# Computed Interface Changes in a Minibinder Against a BadF/BadG/BcrA/BcrD-Type ATPase Domain

The target is an ATPase BadF/BadG/BcrA/BcrD type domain-containing protein from Alteromonas, and the binder is an 80-residue minibinder. The site poses a mixed chemical problem. A strand offers its backbone for pairing, but its side chains and those nearby include several positive charges. Around them lie greasy and aromatic patches that reward close, nonpolar contact. A binder has to satisfy the charges without wasting the nonpolar surface.

All structures and outcomes here are computed: a model's score for the predicted interface, not a laboratory measurement, settles each comparison. Whether any of these designs really binds is unknown.

Target sequence: MVKHEYIIGIDGGGSHCRAVLQSSDGKIVGEGVSGASNIMSDPQQALQSIVSACKAAIADANLSLSLSNVVVMAGLAGANIPKAKTYFLSLPMPFKRIHVMSDLHAACFGAHEGASGGLIICGTGSAATCHRDGTFKDIGGYGLSLGDNGSAAWLGLQAVKITLLTMDGVHQESALAKRVVEQLQARTASDVVTITSSYKPSHYGELAPLVTACHEAGCKTATEIIREGARYIHSIIITLNEYYRSFCKTAGDSSVMPVCVVGGLAQTYIPLLPNDIQQSLCAPKTNAQRGAIGYFLQVESAKR

Starting binder sequence: MSSAENIPNMDFRQILARLSDADAAEFVRLYEESGLGTLSPDPRTFVVTDPVMVEVDPEDPDQVARMARMRELFEKADRA

This is the structural model for those sequences.
């Protein structure tokens, strides 16, 4: 029974891996941070990052624990992909045990402290889920080429696209297009294409502040891009509520899903949502690393 | 309850298609025995179940052997 074991919760993302060490009485006694831990992109690097974050959390707690005496509960970027999860779990593990779930599910479970509810993440990419009584339904998370609507990378991509249309004379001049040209140090449409030809989602995401700043300054072009993102977020909330109600075994369920909108663009989008939707929003109660621990403990409790 | 389009089930179909019939059947069995979920050996069928959280116990020698063998099959398919 895990009550008498040291437990580490992990939030393993594309840029950082975050660990919390929980004592047997449920208190967090140490924290650690390390580098990239997306198991789809680089499963060996992800494992190294998890090991490093675990060691940092143990050191922060001023303990002399071997990893072979630690149980890990990890919410990992890439774990929503069965192939990536399977390969990662096939690697030699230095832990007493490891449990893996997707980072999105861990974050949602943490945001509601195990209660039913939804989560929308608007960071570099975008993804959403809802949880009800142990069941999850995911929307989005398909990457920038096929989705990531409303994300920072998506905003940057729209900004580059509208800048090219402006340079061609198809779209009217705007403060946004001027700021994009300045940031890229581009003289021609060919320069824009060349500079952005090697862009990853993170590079597009670095352009998102131009869109939000121009929107705040009253640029109509930037505002239209932001509004398109907000319409997507609104549609996702509606769709998640439909799935949420469909999980209920009682016919005619009209309950409203408590939902968290998180990430760097949350403050930009939330004011643009209808008032009744805004009233259903809540702040996340805790984080993904604690959510991973909580999910495991709830599952273990249900086995009794 | 994700749809087949929301999970990259094509990855497993591509893996199984690169293996011999015997190796593919072995992969499916090991996958299920390891608690990773349920797959069909039929290349037209997608993942049937996908658990929210999967456990690995490195002190269980049978599970370690199953995981090591699945990694070998992944690598064999990648070389094919």
């Amino acid at each position: 029974m895990v009550k008498h074991e040291y437990i580490i919760g992990i939030d393993g993302g594309g840029s950082h891996c975050r660990a919390v060490l929980q004592s047997s009485d449920g208190k967090i006694v140490g924290e650690g941070v390390s580098g990239a831990s997306n198991i789809m992109s680089d499963p060996q690097q992800a494992l190294q990052s998890i090991v490093s974050a675990c060691k940092a959390a143990i050191a922060d707690a001023n303990l002399s624990l071997s990893l072979s005496n630690v149980v890990v509960m990890a919410g990992l970027a890439g774990a929503n992909i069965p192939k990536a999860k399977t390969y990662f779990l096939s690697l030699p593990m230095p832990f007493k045990r490891i449990h893996v779930m997707s980072d999105l599910h861990a974050a949602c479970f943490g945001a509601h402290e195990g209660a039913s509810g939804g989560l929308i993440i608007c960071g570099t990419g975008s993804a959403a889920t809802c949880h009800r009584d142990g069941t999850f339904k995911d929307i989005g998370g398909y990457g920038l080429s096929l989705g990531d609507n409303g994300s920072a990378a998506w905003l940057g991509l729209q900004a580059v696209k509208i800048t090219l249309l402006t340079m061609d004379g198809v779209h009217q001049e705007s403060a946004l297009a001027k700021r994009v040209v300045e940031q890229l140090q581009a003289r021609t449409a060919s320069d824009v294409v060349t500079i952005t030809s090697s862009y990853k989602p993170s590079h597009y995401g670095e352009l998102a502040p131009l869109v939000t700043a121009c929107h705040e300054a009253g640029c109509k072009t930037a505002t239209e891009i932001i509004r398109e993102g907000a319409r997507y977020i609104h549609s996702i909330i509606i769709t998640l509520n439909e799935y949420y109600r469909s999980f209920c075994k009682t016919a005619g369920d009209s309950s409203v899903m408590p939902v968290c909108v998180v990430g760097g663009l949350a403050q930009t989008y939330i004011p643009l949502l209808p008032n009744d939707i805004q009233q259903s929003l809540c702040a996340p109660k805790t984080n993904a690393q604690r959510g991973a621990i909580g999910y495991f403990l709830q599952v273990e409790s249900a086995k009794r | 309850m994700s749809s087949a389009e929301n999970i990259p089930n094509m990855d497993f179909r591509q893996i199984l298609a690169r293996l011999s019939d015997a190796d593919a059947a072995e992969f499916v069995r090991l996958y299920e025995e390891s608690g990773l979920g349920t797959l069909s050996p039929d290349p037209r069928t997608f993942v049937v179940t996908d658990p929210v959280m999967v456990e690995v116990d490195p002190e269980d020698p049978d599970q370690v052997a199953r995981m090591a063998r699945m990694r070998e099959l992944f690598e064999k398919a990648d070389r094919a």

In the starting model, binder residues Val54 and Val56 pair through their backbones with target residues Val100 and Ile98. Binder loops flank this strand, and binder helices cover the target around Lys83, Thr86 and Leu89. Each candidate below is compared with the parent sequence, the best design so far.

## 1. Aspartate 50 to serine

The first candidate carries the mutation aspartate 50 to serine, in a binder loop just before the pairing strand. It outperforms the starting design in silico and becomes the parent sequence. Asp50 forms a salt bridge with the target's Lys85. Ser50 replaces this with a hydrogen bond to the same lysine and also touches the target's Pro82, which binder residue Val48 now reaches too. Elsewhere, binder Arg71 loses its contact with target Tyr87. A likely reason for the gain is that a small, uncharged side chain suits the nonpolar surface of Pro82 while still satisfying Lys85.

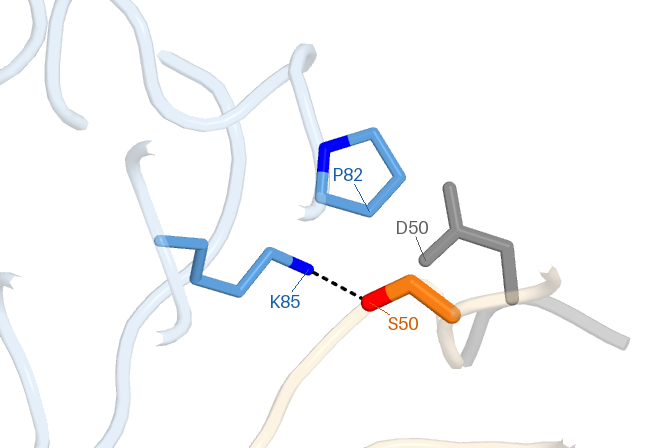
Close-up of aspartate 50 to serine, with the old side chain in gray, the new one in orange and target residues Pro82 and Lys85 in blue. Here and below, any dashes link polar atoms that lie close in one sampled model; the description keeps to bonds found in a majority of the models.

## 2. Phenylalanine 12 to tyrosine

The mutation phenylalanine 12 to tyrosine lies in the binder's first helix. This candidate underperforms in silico by a large margin, so the parent sequence stays as it is. Phe12 rests against target residues Pro82, Lys83 and Thr86. Tyr12 keeps the first two contacts and exchanges the third for a hydrogen bond to Thr86, while binder Tyr31 loses its own contact with that threonine. The added hydroxyl probably puts polarity where a plain aromatic ring fits better, and the new hydrogen bond does not make up for it.

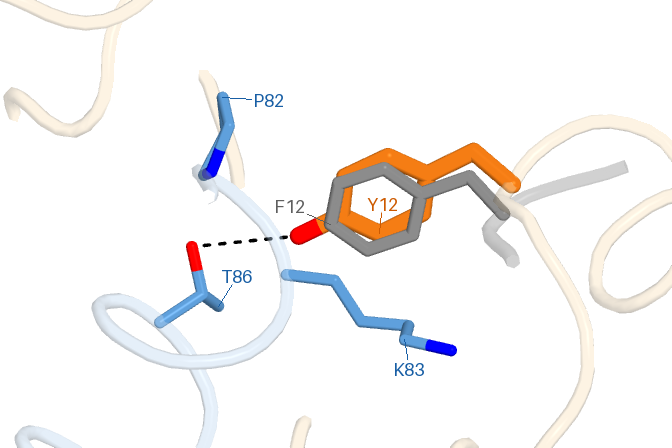
Close-up of phenylalanine 12 to tyrosine, with target residues Pro82, Lys83 and Thr86.

## 3. Glutamate 55 to aspartate

Here the mutation is glutamate 55 to aspartate, in the binder strand that pairs with the target. Predicted affinity falls sharply, and the candidate is not carried forward. Glu55 touches target residues Arg97 and His99 and forms a salt bridge with Arg97. Asp55 has the same charge but keeps only the contact with His99. The simplest inference is one of size: the shorter side chain no longer reaches Arg97.

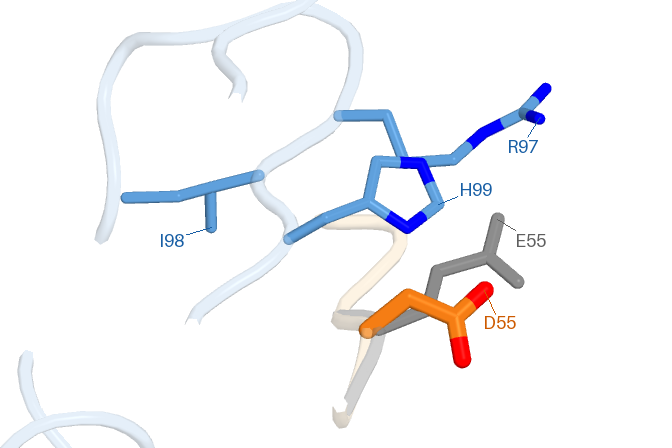
Close-up of glutamate 55 to aspartate, with target residues Arg97, Ile98 and His99.

## 4. Serine 50 to asparagine

The mutation serine 50 to asparagine returns to the loop position altered in the first candidate. Computed binding is essentially unchanged, and the parent sequence keeps Ser50. Asn50 preserves both the contact with target Pro82 and the hydrogen bond to Lys85. Its side chain also adds hydrogen bonds to the backbone of the target's Ala79 and Asn80. The contacts alone would suggest a gain, and they do not explain why none appears.

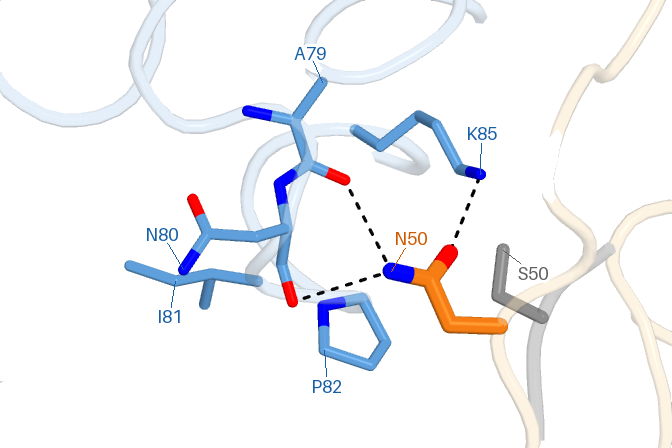
Close-up of serine 50 to asparagine, with target residues Ala79, Asn80, Ile81, Pro82 and Lys85.

## 5. Methionine 53 to isoleucine

Methionine 53 to isoleucine changes a loop residue next to the binder's pairing strand. The candidate is predicted to bind more weakly than the parent sequence, which is retained. Met53 sits among the target's His99, Met101, Tyr295 and Phe296, and Ile53 touches the same four residues. The contact list therefore does not account for the loss. Shape may: isoleucine is nonpolar too, but shorter and branched, and it may fill the space less well.

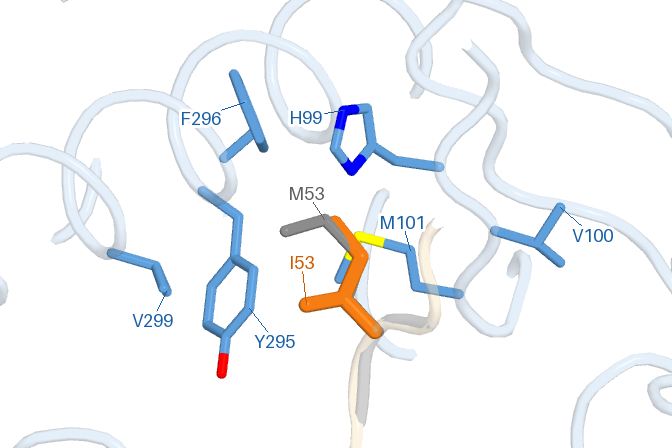
Close-up of methionine 53 to isoleucine, with target residues His99, Val100, Met101, Tyr295, Phe296 and Val299.

## 6. Methionine 53 to aspartate

At the same loop position, the mutation is now methionine 53 to aspartate. This candidate is expected to reduce affinity, and Met53 remains in the parent sequence. Asp55's shorter reach is not at issue here, since Glu55 is intact; the change is at position 53 alone. Asp53 gains a hydrogen bond to target His99 and a contact with Met73, but loses Met101 and Phe296. Binder Arg71 also loses its contact with target Ser90. A small, charged side chain is probably a poor substitute for a long, nonpolar one in this largely greasy setting.

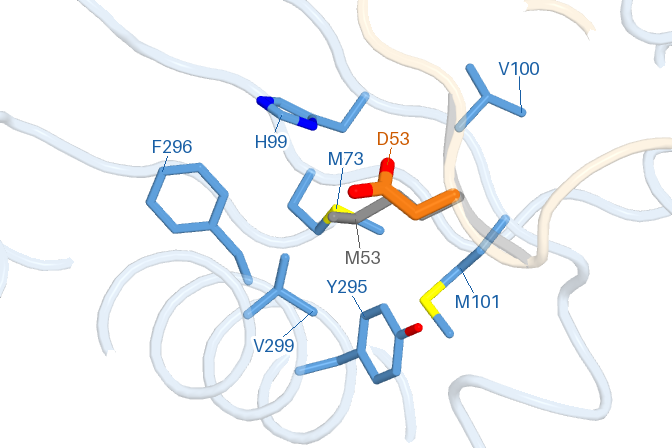
Close-up of methionine 53 to aspartate, with target residues Met73, His99, Val100, Met101, Tyr295, Phe296 and Val299.

## 7. Aspartate 57 to tyrosine

The mutation aspartate 57 to tyrosine falls near the end of the binder's pairing strand. Computed binding goes down, and the parent sequence is unchanged. Both Asp57 and Tyr57 touch the target's Arg97. The larger differences are at neighboring binder residues: Glu55 loses its contact and salt bridge with Arg97 and now lies near the target's Glu300, a like charge, while Pro58 gains a contact with Phe95. Losing a negative charge beside Arg97 is a plausible cause of the decline.

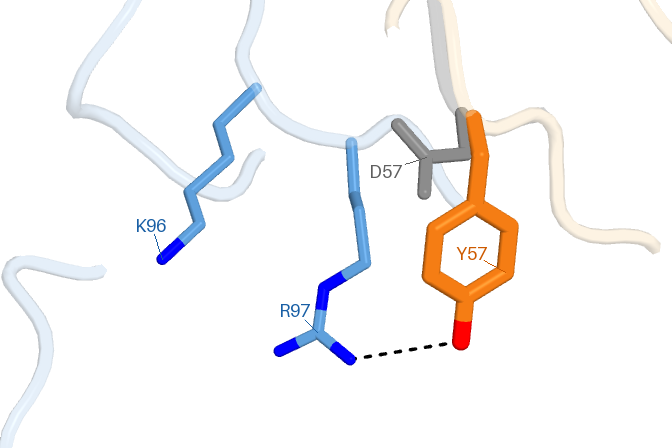
Close-up of aspartate 57 to tyrosine, with target residues Lys96 and Arg97.

## 8. Tyrosine 31 to tryptophan

This candidate bears tyrosine 31 to tryptophan, in the binder's second helix. It is predicted to bind far more weakly, so Tyr31 stays. In the parent sequence, Tyr31 rests against target Thr86. With Trp31, the model does not settle on a reliable placement, which leaves no trustworthy new contacts to compare. The bulk of tryptophan may be hard to accommodate here, but that remains a guess.

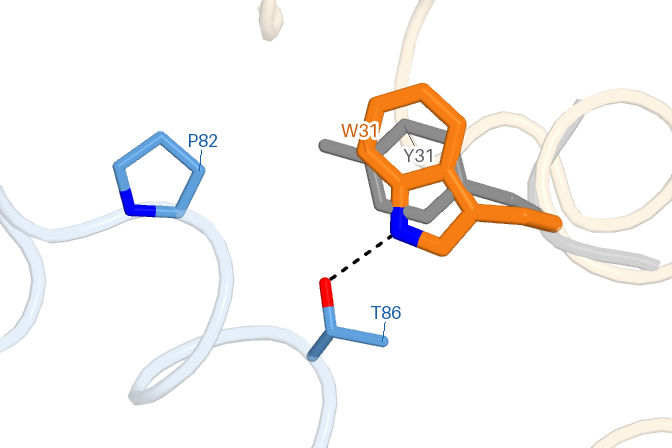
Close-up of tyrosine 31 to tryptophan, with target residues Pro82 and Thr86.

## 9. Proline 51 to serine

Proline 51 to serine alters the loop between Ser50 and the pairing strand. The candidate underperforms the parent sequence in silico and is set aside. The backbone of residue 51 keeps its hydrogen bond to target Lys85 in either case. Around it, the backbone of binder Val52 gains a hydrogen bond to Lys85, while Ser50 loses its own. These changes roughly offset each other, so the contacts do not clearly explain the loss; the greater flexibility of serine compared with proline may contribute.

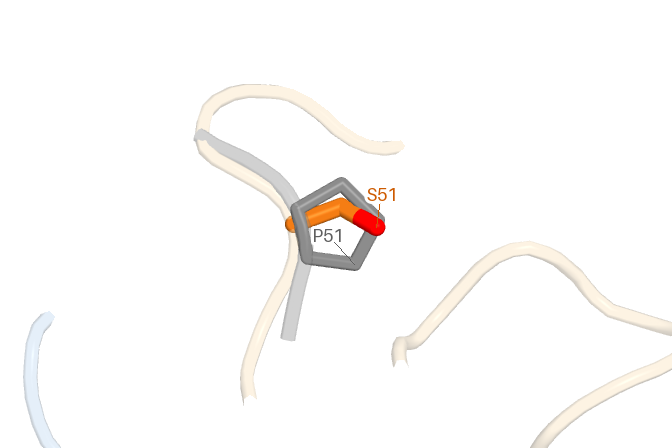
Close-up of proline 51 to serine, where no target residue is close enough to be drawn.

## 10. Methionine 67 to valine

The mutation methionine 67 to valine is in the binder's third helix. Predicted affinity falls by a wide margin, and the parent sequence retains Met67. Met67 touches target residues Leu89 and Ser90, whereas Val67 reaches only Ser90. The smaller side chain probably leaves Leu89 without a nonpolar partner at this position.

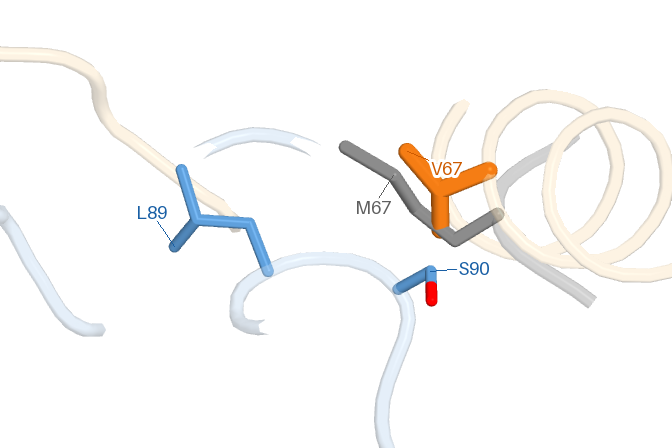
Close-up of methionine 67 to valine, with target residues Leu89 and Ser90.

## 11. Proline 58 to phenylalanine

Proline 58 to phenylalanine changes the loop residue just after the pairing strand. This candidate is predicted to bind much more tightly and becomes the new parent sequence. Pro58 touches only the target's Met93. Phe58 touches Met93, Phe95, Lys96, Arg97 and Ile98, and its backbone forms a hydrogen bond with the backbone of Lys96. Binder Glu59 also gains a contact with Lys96, although the Arg71 side chain loses its hydrogen bond to the backbone of Ser90. The large aromatic ring likely helps by covering far more of the target's surface.

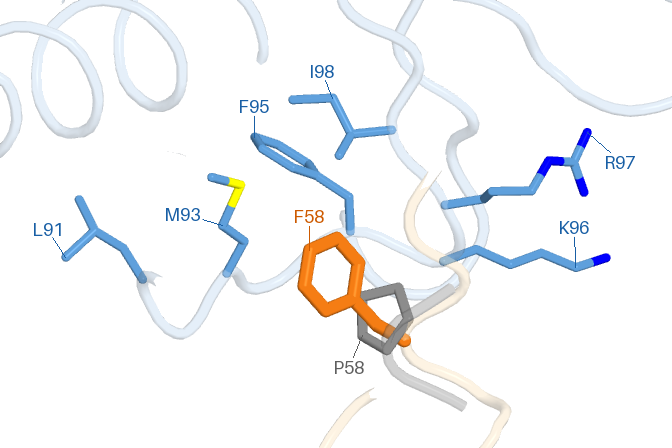
Close-up of proline 58 to phenylalanine, with target residues Leu91, Met93, Phe95, Lys96, Arg97 and Ile98.

## 12. Glutamate 55 to arginine

With Phe58 in place, glutamate 55 to arginine revisits the middle of the pairing strand. Computed binding holds steady, and the parent sequence keeps Glu55. The salt bridge with target Arg97 disappears, and Arg55 places a like charge near it while still touching His99. Binder Arg71 also loses a contact with target Leu91. The contacts would suggest a penalty and do not explain its absence. The charge pair alone therefore cannot account for what happens at this position, although a long side chain is common to both tolerated residues.

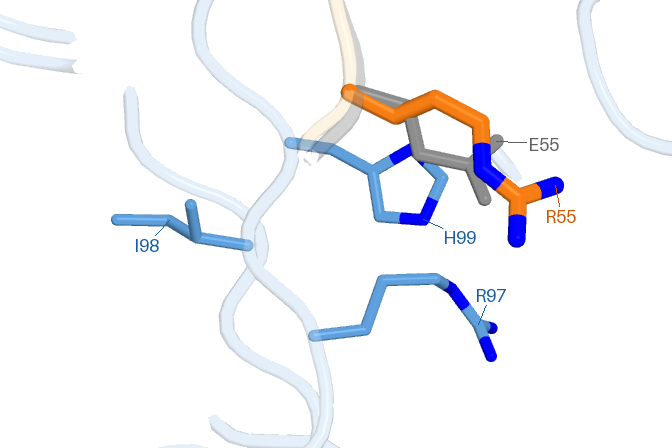
Close-up of glutamate 55 to arginine, with target residues Arg97, Ile98 and His99.

## 13. Valine 56 to isoleucine

Valine 56 to isoleucine is a small enlargement within the same strand. It brings no real change in predicted affinity, and Val56 is retained. Both side chains touch target Leu89, and the backbone pairing with Ile98 persists. Elsewhere, the backbone of binder Ile7 gains a hydrogen bond to target Lys83. The extra bulk seems to be tolerated without reaching anything new.

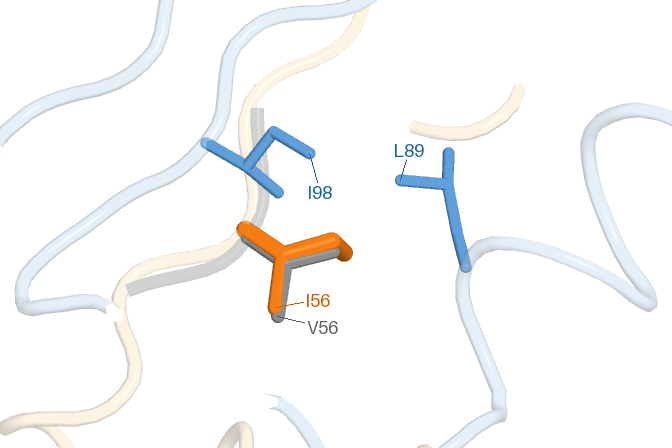
Close-up of valine 56 to isoleucine, with target residues Leu89 and Ile98.

## 14. Glutamate 59 to methionine

The mutation glutamate 59 to methionine sits in the loop beside Phe58. The candidate performs on a par with the parent sequence in silico and is not carried forward. Glu59 and Met59 both touch target Lys96, and the Ile7 backbone again gains a hydrogen bond to Lys83. Contact with the lysine's long side chain may matter as much here as opposite charge.

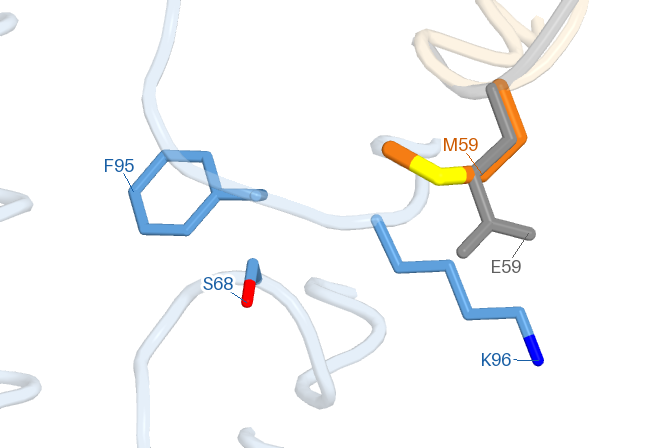
Close-up of glutamate 59 to methionine, with target residues Ser68, Phe95 and Lys96.

## The final design

The best design overall is the candidate from section 11, which combines Ser50 and Phe58. It is predicted to bind far more tightly than the starting design, and its modelled interface is confident.

Final binder sequence: MSSAENIPNMDFRQILARLSDADAAEFVRLYEESGLGTLSPDPRTFVVTSPVMVEVDFEDPDQVARMARMRELFEKADRA

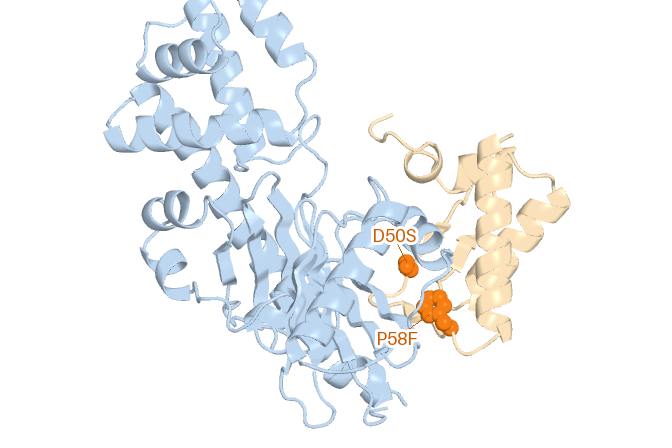
The whole final complex, with the target in pale blue, the binder in pale orange and the side chains that differ from the starting design as orange spheres.

## What this target wants from a binder

The predictions favor a binder strand that pairs with target residues Ile98 and Val100, flanked by well-fitted nonpolar side chains. Position 58 stands out: a large aromatic residue there spans Met93 to Ile98, where proline covers little. Position 12 favors a purely nonpolar ring, position 53 a long, flexible nonpolar chain, and position 67 methionine's length against Leu89. Position 31 favors tyrosine over the bulkier tryptophan.

Polar needs are more local. Next to Lys85, position 50 favors a small or modest uncharged side chain over aspartate, with serine and asparagine about equal. Position 51 favors proline. Position 57 favors aspartate over tyrosine near Arg97, but position 55 gives a less tidy lesson: glutamate and arginine perform alike, in the presence of Phe58, while the shorter aspartate, tried before that change, does poorly. Positions 56 and 59 tolerate the substitutions tried.

The predictions advise against shortening side chains that reach the target, placing charge or an added hydroxyl in greasy contacts, and assuming that one more hydrogen bond means tighter binding.